The target is a RelE/StbE family addiction module toxin from Parabacteroides.

Target sequence: MKIIWDPLVKQQIEQIFRFNQTTFGTSKAKHIVESIYQHINLLKKFPLMGTIEQNTTDWAPPYRYLVEKHCKIYYTVDKDVIYVALIWDTRQDPQKLWTILK

Starting nanobody, numbered sequentially along its chain: EVQLVESGGGLVKPGGSLRLSCAASGFTFSDAAMAWFRQAPGKEREFVSAILPGGRTYYADSVKGRFTISRDNAKNSLYLQMNSLRAEDTAVYYCAASEEGYDGELVLYWGQGTLVTVSS

Folding the sequences together gives this model.
């Protein structure tokens, strides 16, 4: 299994780091980002562990997500490829989510 | 031949506890990532918990604080301690093992499942 990262996700992780670094300090920010990476890397062992996003069940492949605090980490699985598409803050307008995932 | 055999399922009242076991054979248990999944009637199989070879654990949000995954590498066994059980925990619980094949392919193994029923 290999993980392909959307460039948006790498930018979002950097934004999460900077926000938490400013708010809570560097040590806490590193821990938060490490937790996100470790959670995503578990997909190499259990690619189907994420919850299926109900609005995409008819898609090929459907989106799945991992829950990390108040964020959803959206990904797809197709054969031996895991595509990590988006980190979504669930406190945002859900209509924006559908615009991004399309 | 890889075998995963779950046990410990049964009928329990809400608020009760159960401990599931998974006996593993046919692979190097101490090198494997192990997990519990469950499937309720009419639903897709969903992740419950995982434990990595180094001992790091992961839990679905719905079970955090109530369920504890553990492993005993000397006994080739995986466990799930389930406390504060709720009706929505009713499902067939499956043991899973993840290995990497010769060419880096993911190889998943599943047990036959053990039924947990949480009912008044």
């Amino acid at each position: 299994m290999k993980i392909i990262w959307d460039p948006l996700v790498k930018q979002q992780i950097e934004q999460i780091f900077r926000f938490n670094q400013t708010t809570f300090g560097t040590s806490k920010a590193k821990h938060i980002v490490e937790s996100i990476y470790q959670h995503i890397n578990l997909l190499k062992k259990f690619p189907l562990m994420g919850t299926i996003e109900q609005n995409t069940t008819d898609w090929a492949p459907p989106y799945r997500y991992l829950v990390e605090k108040h964020c959803k980490i959206y990904y797809t699985v197709d054969k031996d490829v895991i595509y990590v598409a988006l980190i979504w803050d669930t406190r945002q307008d859900p209509q924006k989510l559908w615009t991004i995932l399309k | 031949e890889v075998q995963l055999v779950e046990s410990g399922g049964g009928l329990v009242k809400p608020g009760g506890s159960l401990r599931l076991s998974c006996a593993a054979s046919g692979f190097t248990f101490s090198d494997a990532a192990m997990a519990w999944f469950r499937q309720a009637p009419g639903k897709e199989r969903e992740f419950v918990s995982a434990i990595l070879p180094g001992g790091r654990t992961y839990y679905a949000d719905s079970v955090k604080g109530r369920f504890t995954i553990s492993r005993d590498n000397a006994k080739n066994s995986l466990y799930l301690q389930m406390n504060s059980l709720r009706a929505e925990d009713t499902a067939v619980y499956y043991c899973a093992a993840s290995e990497e094949g010769y060419d880096g392919e993911l190889v998943l193994y599943w047990g036959q499942g053990t039924l947990v029923t949480v009912s008044s």

Every structure and binding outcome here is a computed prediction, with no experimental measurement behind it.

## Design 1: Leu106Asp

Q: Leu106, in the binder's CDR3 loop, rests against the target's Met1, Lys45 and Pro47. What does Leu106Asp do?

A: It is predicted to be beneficial, and this design becomes the current lead. Asp106 gives up Met1 and Pro47 but forms a salt bridge with Lys45, while binder Glu105 gains a hydrogen bond to the Met1 backbone. A negative charge probably suits this lysine better than a hydrocarbon does.

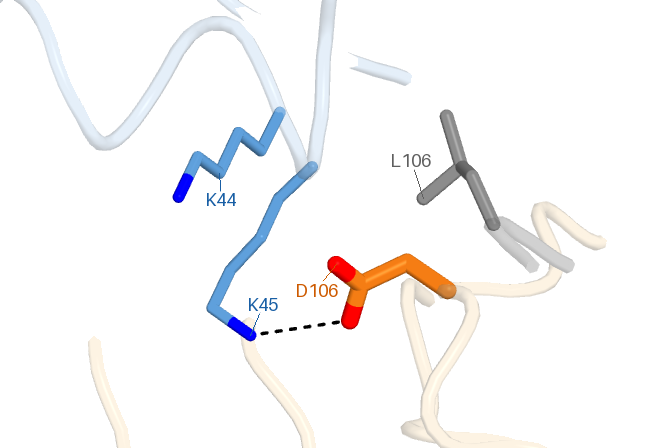
Leu106Asp, with the old binder overlaid on the new pose, the old side chain gray, the new one orange, and target Lys44 and Lys45 blue. In every panel, a dashed line is a polar contact in that particular model; only those that persist from model to model count as bonds in the text.

## Design 2: Tyr58Phe

Q: Tyr58 in CDR2 lies against target His39 and Leu42. What happens when Tyr58Phe removes its hydroxyl?

A: The design is less likely to bind, by the model. The ring keeps both contacts. Binder Arg56 gains links to target Ser35 and Glu68, but binder Ser98 loses its hydrogen bond to the target's Lys45 backbone. These scattered changes offer no clear explanation.

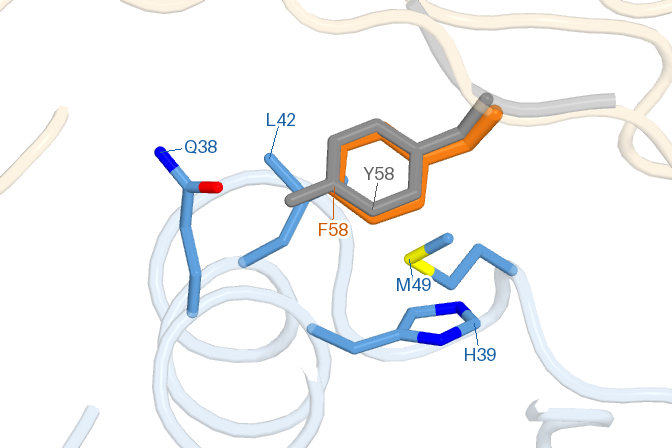
Tyr58Phe beside target Gln38, His39, Leu42 and Met49.

## Design 3: Ala33Trp

Q: Ala33 in CDR1 touches target Lys45 and Phe46. How does Ala33Trp fare?

A: It is predicted to be highly damaging. Tryptophan meets the same residues, but binder Ser98 loses its bond to the Lys45 backbone. The large ring may push that pair apart, at a cost that gains elsewhere, including a salt bridge from binder Glu44 to target Arg64, do not repay.

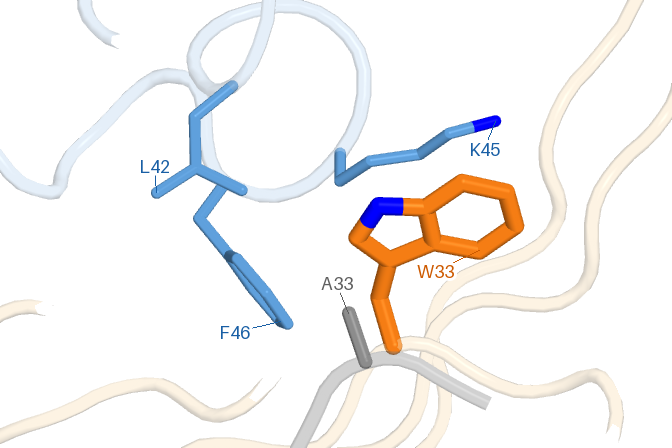
Ala33Trp beside target Leu42, Lys45 and Phe46.

## Design 4: Ala35Met and Asp106Gln

Q: Ala35 in CDR1 touches target Phe46, and binder Asp106 pairs with target Lys45. What follows from combining Ala35Met and Asp106Gln?

A: By the model, binding becomes far less likely, and the nanobody cannot be placed reliably. Methionine may crowd Phe46, and glutamine lacks the charge for a salt bridge, but this design cannot separate the two effects.

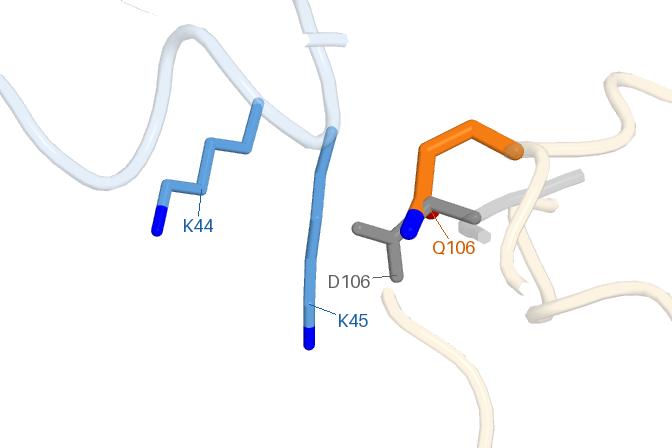
Asp106Gln with target Lys44 and Lys45.

## Design 5: Ala35Leu

Q: What does Ala35Leu do alone, enlarging the binder's methyl group next to target Phe46?

A: It is predicted to be strongly deleterious, again leaving no dependable picture of the complex. Leucine often pairs well with an aromatic ring, so the likely problem is lack of room.

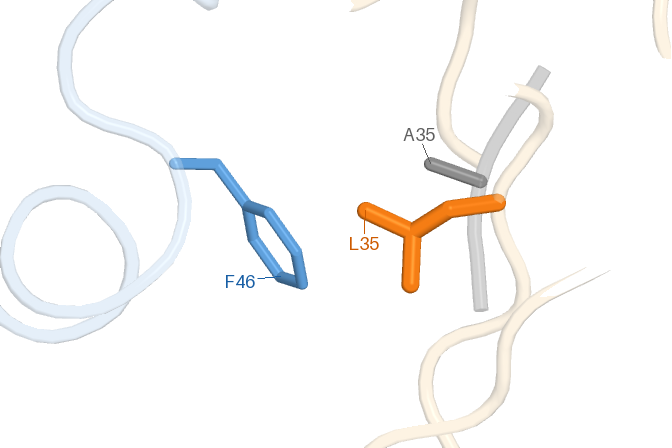
Ala35Leu with target Phe46.

## Design 6: Ser98Asn

Q: Ser98 in CDR3 touches target Lys45 and Phe46 and hydrogen bonds to the Lys45 backbone. How does Ser98Asn compare with the current lead?

A: It is less likely to bind, by the model. Asparagine preserves those interactions, yet binder Ala33 loses contact with Lys45, and binder Glu105 loses its bond to target Met1. Fitting the longer side chain may displace its neighbors.

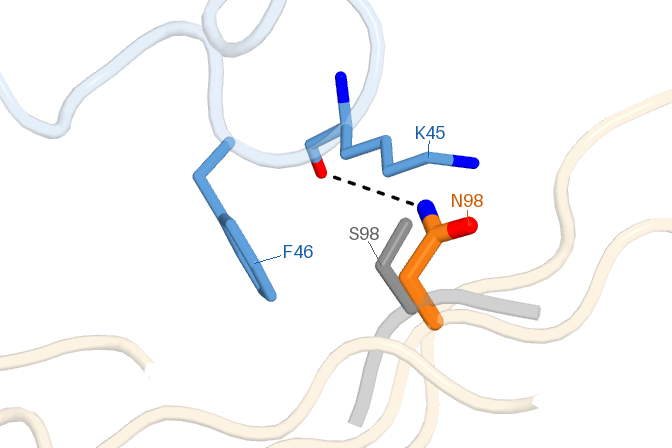
Ser98Asn beside target Lys45 and Phe46.

## Design 7: Ser98Arg

Q: What if the same serine, bonded to the target's Lys45 backbone, becomes long and positively charged through Ser98Arg?

A: The mutation is predicted to be severely damaging. No trustworthy arrangement emerges, so there are no contacts to inspect. Crowding and repulsion from Lys45 are both plausible causes.

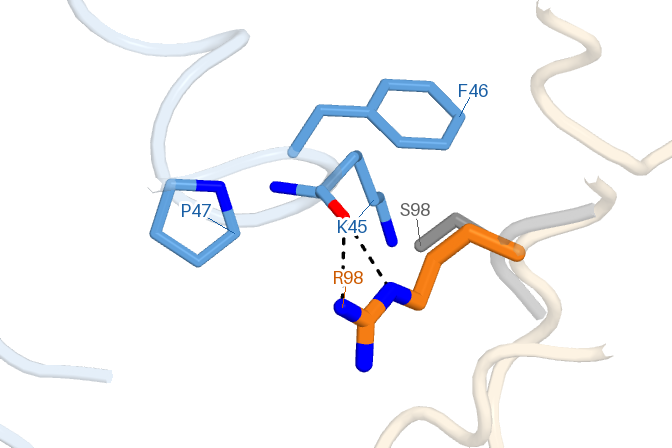
Ser98Arg with target Lys45, Phe46 and Pro47.

## Design 8: Leu52Thr

Q: Leu52 in CDR2 only grazes target Leu42 in the current lead. What is the effect of Leu52Thr?

A: It is predicted to be advantageous, and joins Asp106 in the current lead. Threonine touches Leu42 just as lightly, but binder Ala50 now settles against target Phe46. The shorter side chain may let this part of CDR2 sit closer.

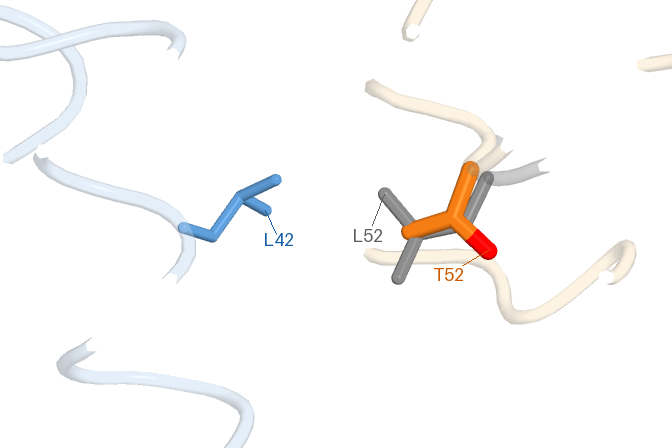
Leu52Thr beside target Leu42.

## Design 9: Ala35Gly

Q: Binder Ala35 presents its methyl group to target Phe46. What happens when Ala35Gly removes it?

A: Binding is less likely, by the model. Glycine hardly reaches Phe46, probably leaving a small gap. Together with the leucine result, this suggests a space about the size of alanine.

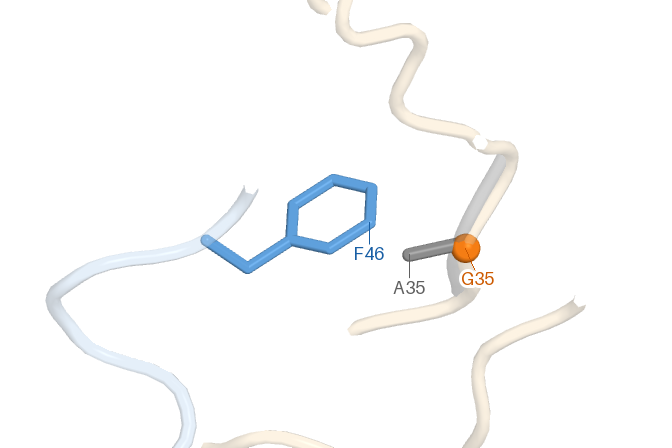
Ala35Gly beside target Phe46.

## Design 10: Arg56Lys and Val107Arg

Q: Arg56 in CDR2 hydrogen bonds to target Ser35 and Gln38 and leans on the latter, while Val107 in CDR3 has no consistent target partner. How do Arg56Lys and Val107Arg fare together?

A: The pair is predicted to be beneficial, and both mutations enter the current lead. Lys56 keeps only the hydrogen bond to Gln38, and Arg107 makes no lasting contact. The contacts do not explain the gain, and neither mutation can be credited alone.

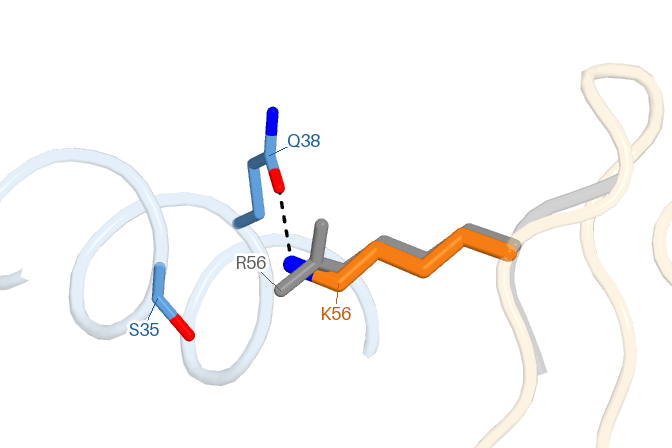
Arg56Lys beside target Ser35 and Gln38.

## Design 11: Ser98Gly and Leu108Tyr

Q: Binder Ser98 bonds to the target's Lys45 backbone, and Leu108 in CDR3 rests on target Phe46. What comes of Ser98Gly with Leu108Tyr?

A: This design is far less likely to bind, by the model. Gly98 loses the hydrogen bond, and Tyr108 meets Lys45 instead of Phe46. Binder Ala33, Ala50 and Asp61 also lose contacts, although Lys56 and Asp106 gain some. Either mutation could be loosening the fit around Phe46.

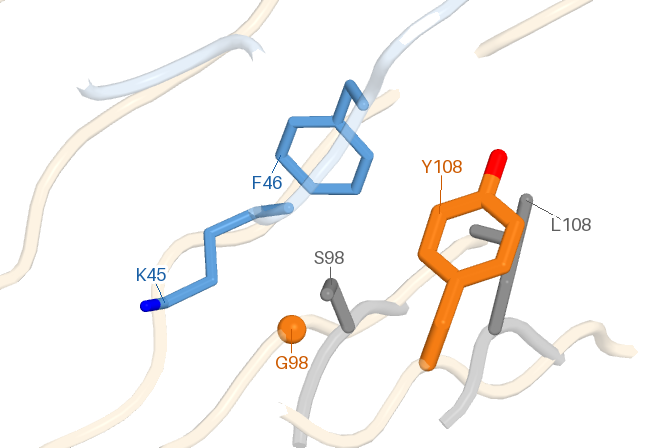
Ser98Gly and Leu108Tyr beside target Lys45 and Phe46.

## Design 12: Ala35Ser and Leu108Trp

Q: Binder Ala35 and Leu108 both contact target Phe46. What is the result of pairing Ala35Ser with Leu108Trp?

A: The combination is predicted to be very damaging, and the nanobody's placement becomes uncertain. Serine brings a polar group to a hydrophobic contact and tryptophan adds bulk; either or both could be responsible.

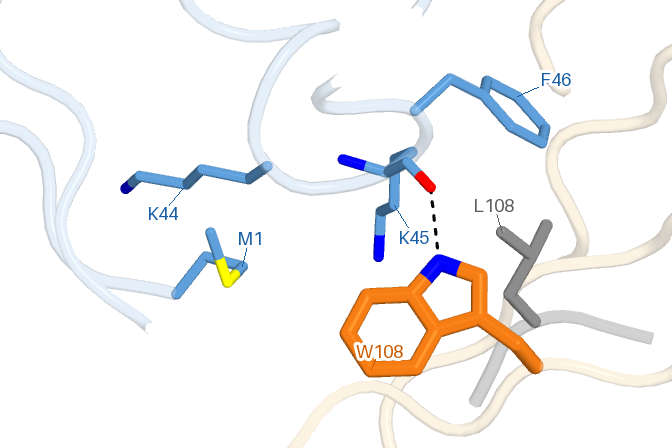
Leu108Trp with target Met1, Lys44, Lys45 and Phe46.

## Design 13: Ala33Val

Q: Binder Ala33 sits against target Lys45 and Phe46. What does the branched side chain of Ala33Val do there?

A: It is predicted to be strongly deleterious. Valine also reaches target Leu42, but binder Ala50 leaves Phe46, and binder Ser98 and Glu105 lose their bonds to the target backbone. As with tryptophan, added bulk seems to disturb the surrounding interactions.

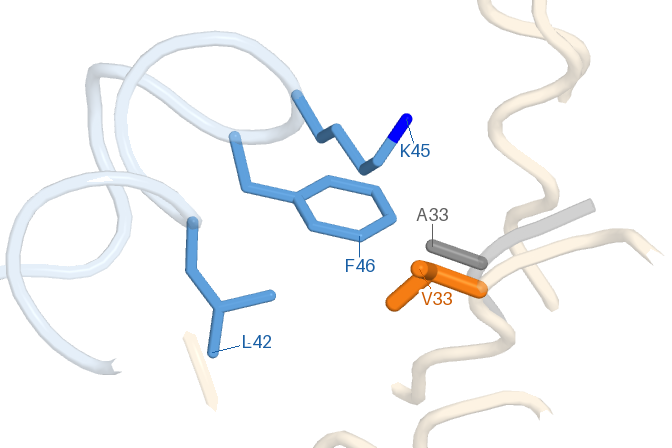
Ala33Val beside target Leu42, Lys45 and Phe46.

## Design 14: Thr52Leu and Tyr58Val

Q: Binder Thr52 brushes target Leu42, while binder Tyr58 covers both Leu42 and His39. How do Thr52Leu and Tyr58Val perform together?

A: By the model, binding is much less likely. Leu52 meets Leu42 more fully and binder Glu44 reaches target Ile52, but Val58 misses His39. Undoing the earlier threonine mutation and removing the aromatic ring may both contribute.

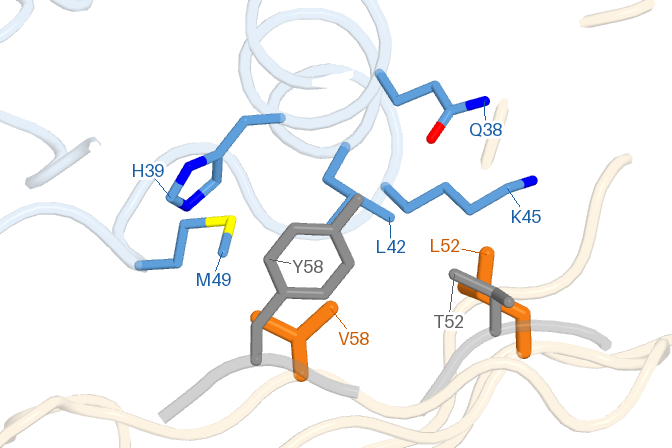
Thr52Leu and Tyr58Val with target Gln38, His39, Leu42, Lys45 and Met49.

## Design 15: Ser98Asn

Q: Binder Ser98 still bonds to the target's Lys45 backbone. What does Ser98Asn do now that the current lead also carries Thr52, Lys56 and Arg107?

A: It is again predicted to be deleterious. Asparagine keeps serine's contacts, but binder Glu105 once more loses its bond to target Met1. The repeat suggests that extra length here shifts the rest of CDR3.

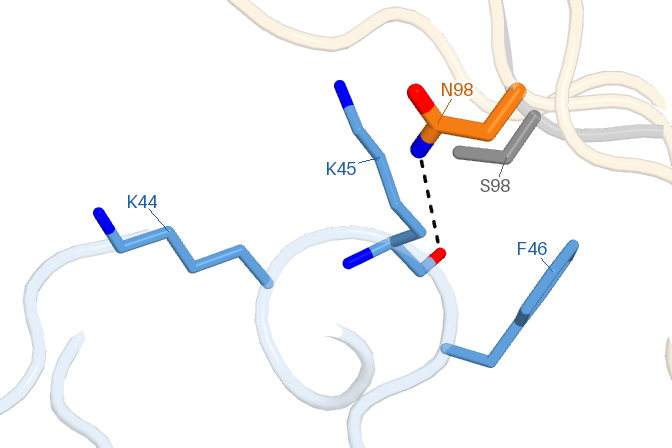
Ser98Asn beside target Lys44, Lys45 and Phe46.

## Design 16: Ser98Ala

Q: What if Ser98Ala removes the hydroxyl from this serine, next to target Lys45 and Phe46?

A: The design is less likely to bind, by the model. Alanine touches both residues but loses the hydrogen bond to the Lys45 backbone. A new bond from binder Lys56 to target Ser35 apparently does not compensate. Serine seems to suit this position by being both small and able to hydrogen bond.

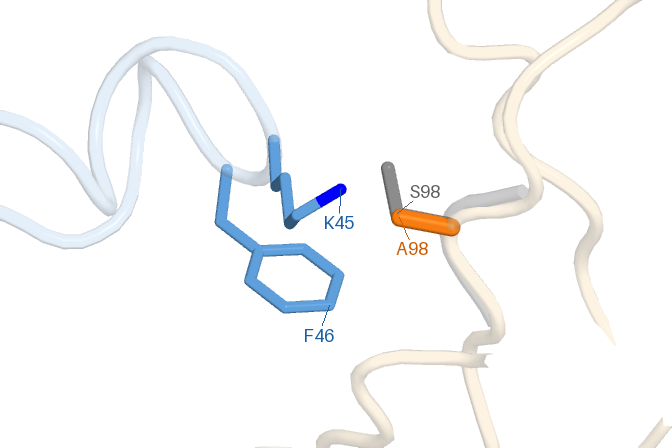
Ser98Ala beside target Lys45 and Phe46.

## Design 17: Ala96Leu

Q: Ala96, at the base of CDR3, makes only faint contact with target Phe46. What does Ala96Leu bring?

A: The mutation is predicted to be damaging. Leucine reaches Phe46, but Phe37 of the binder's framework loses its own contact with that ring. The two side chains probably compete for the same space.

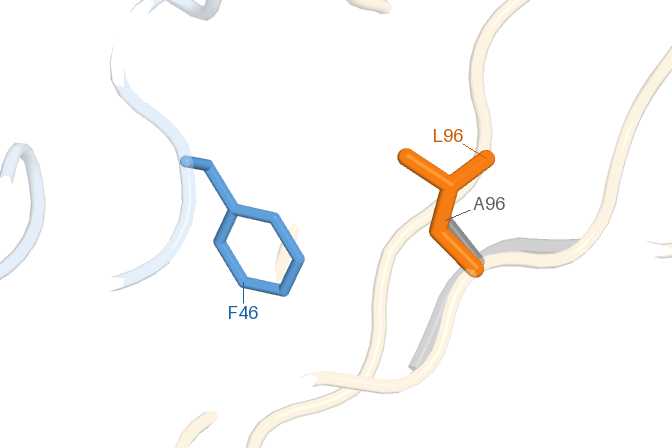
Ala96Leu beside target Phe46.

## What the predictions favor

The best design is design 10, which carries Leu52Thr, Arg56Lys, Leu106Asp and Val107Arg. By the model, it is far more likely to bind than the starting nanobody, and its interface is predicted with confidence.

Final sequence: EVQLVESGGGLVKPGGSLRLSCAASGFTFSDAAMAWFRQAPGKEREFVSAITPGGKTYYADSVKGRFTISRDNAKNSLYLQMNSLRAEDTAVYYCAASEEGYDGEDRLYWGQGTLVTVSS

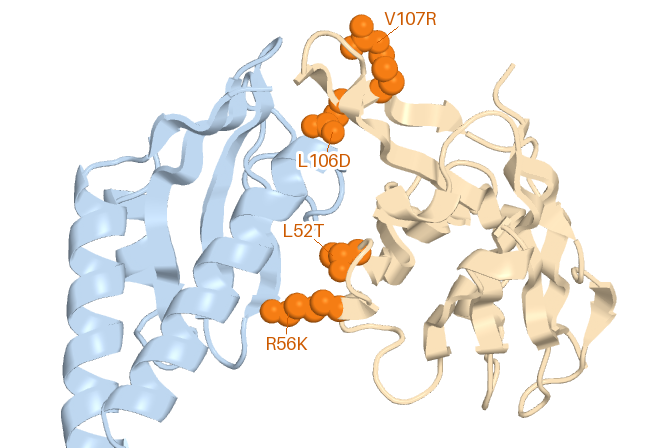
The whole final complex, with the target pale blue, the binder pale orange and the side chains that differ from the start as orange spheres.

The modelled interface centers on target Phe46, surrounded by binder Ala33, Ala35, Phe37, Ala50, Ser98 and Leu108. Here the predictions favor alanine at binder positions 33, 35 and 96. For the neighboring target Lys45, they favor serine at 98 to bond with its backbone and aspartate at 106 to pair with its charge. Binder Glu105 holds the target's Met1 backbone nearby.

Along the target helix, the predictions favor binder Tyr58 against His39 and Leu42, and threonine over leucine at 52. Binder Lys56, which bonds to target Gln38, is supported only in combination with Arg107.

The predictions argue most clearly against added bulk around target Phe46, even when it creates a new contact. They also disfavor stripping the methyl from binder Ala35 or the hydroxyl from Ser98 or Tyr58. Aromatic replacements for binder Leu108 fare poorly too, though they appear only alongside other mutations, so their own effect remains uncertain.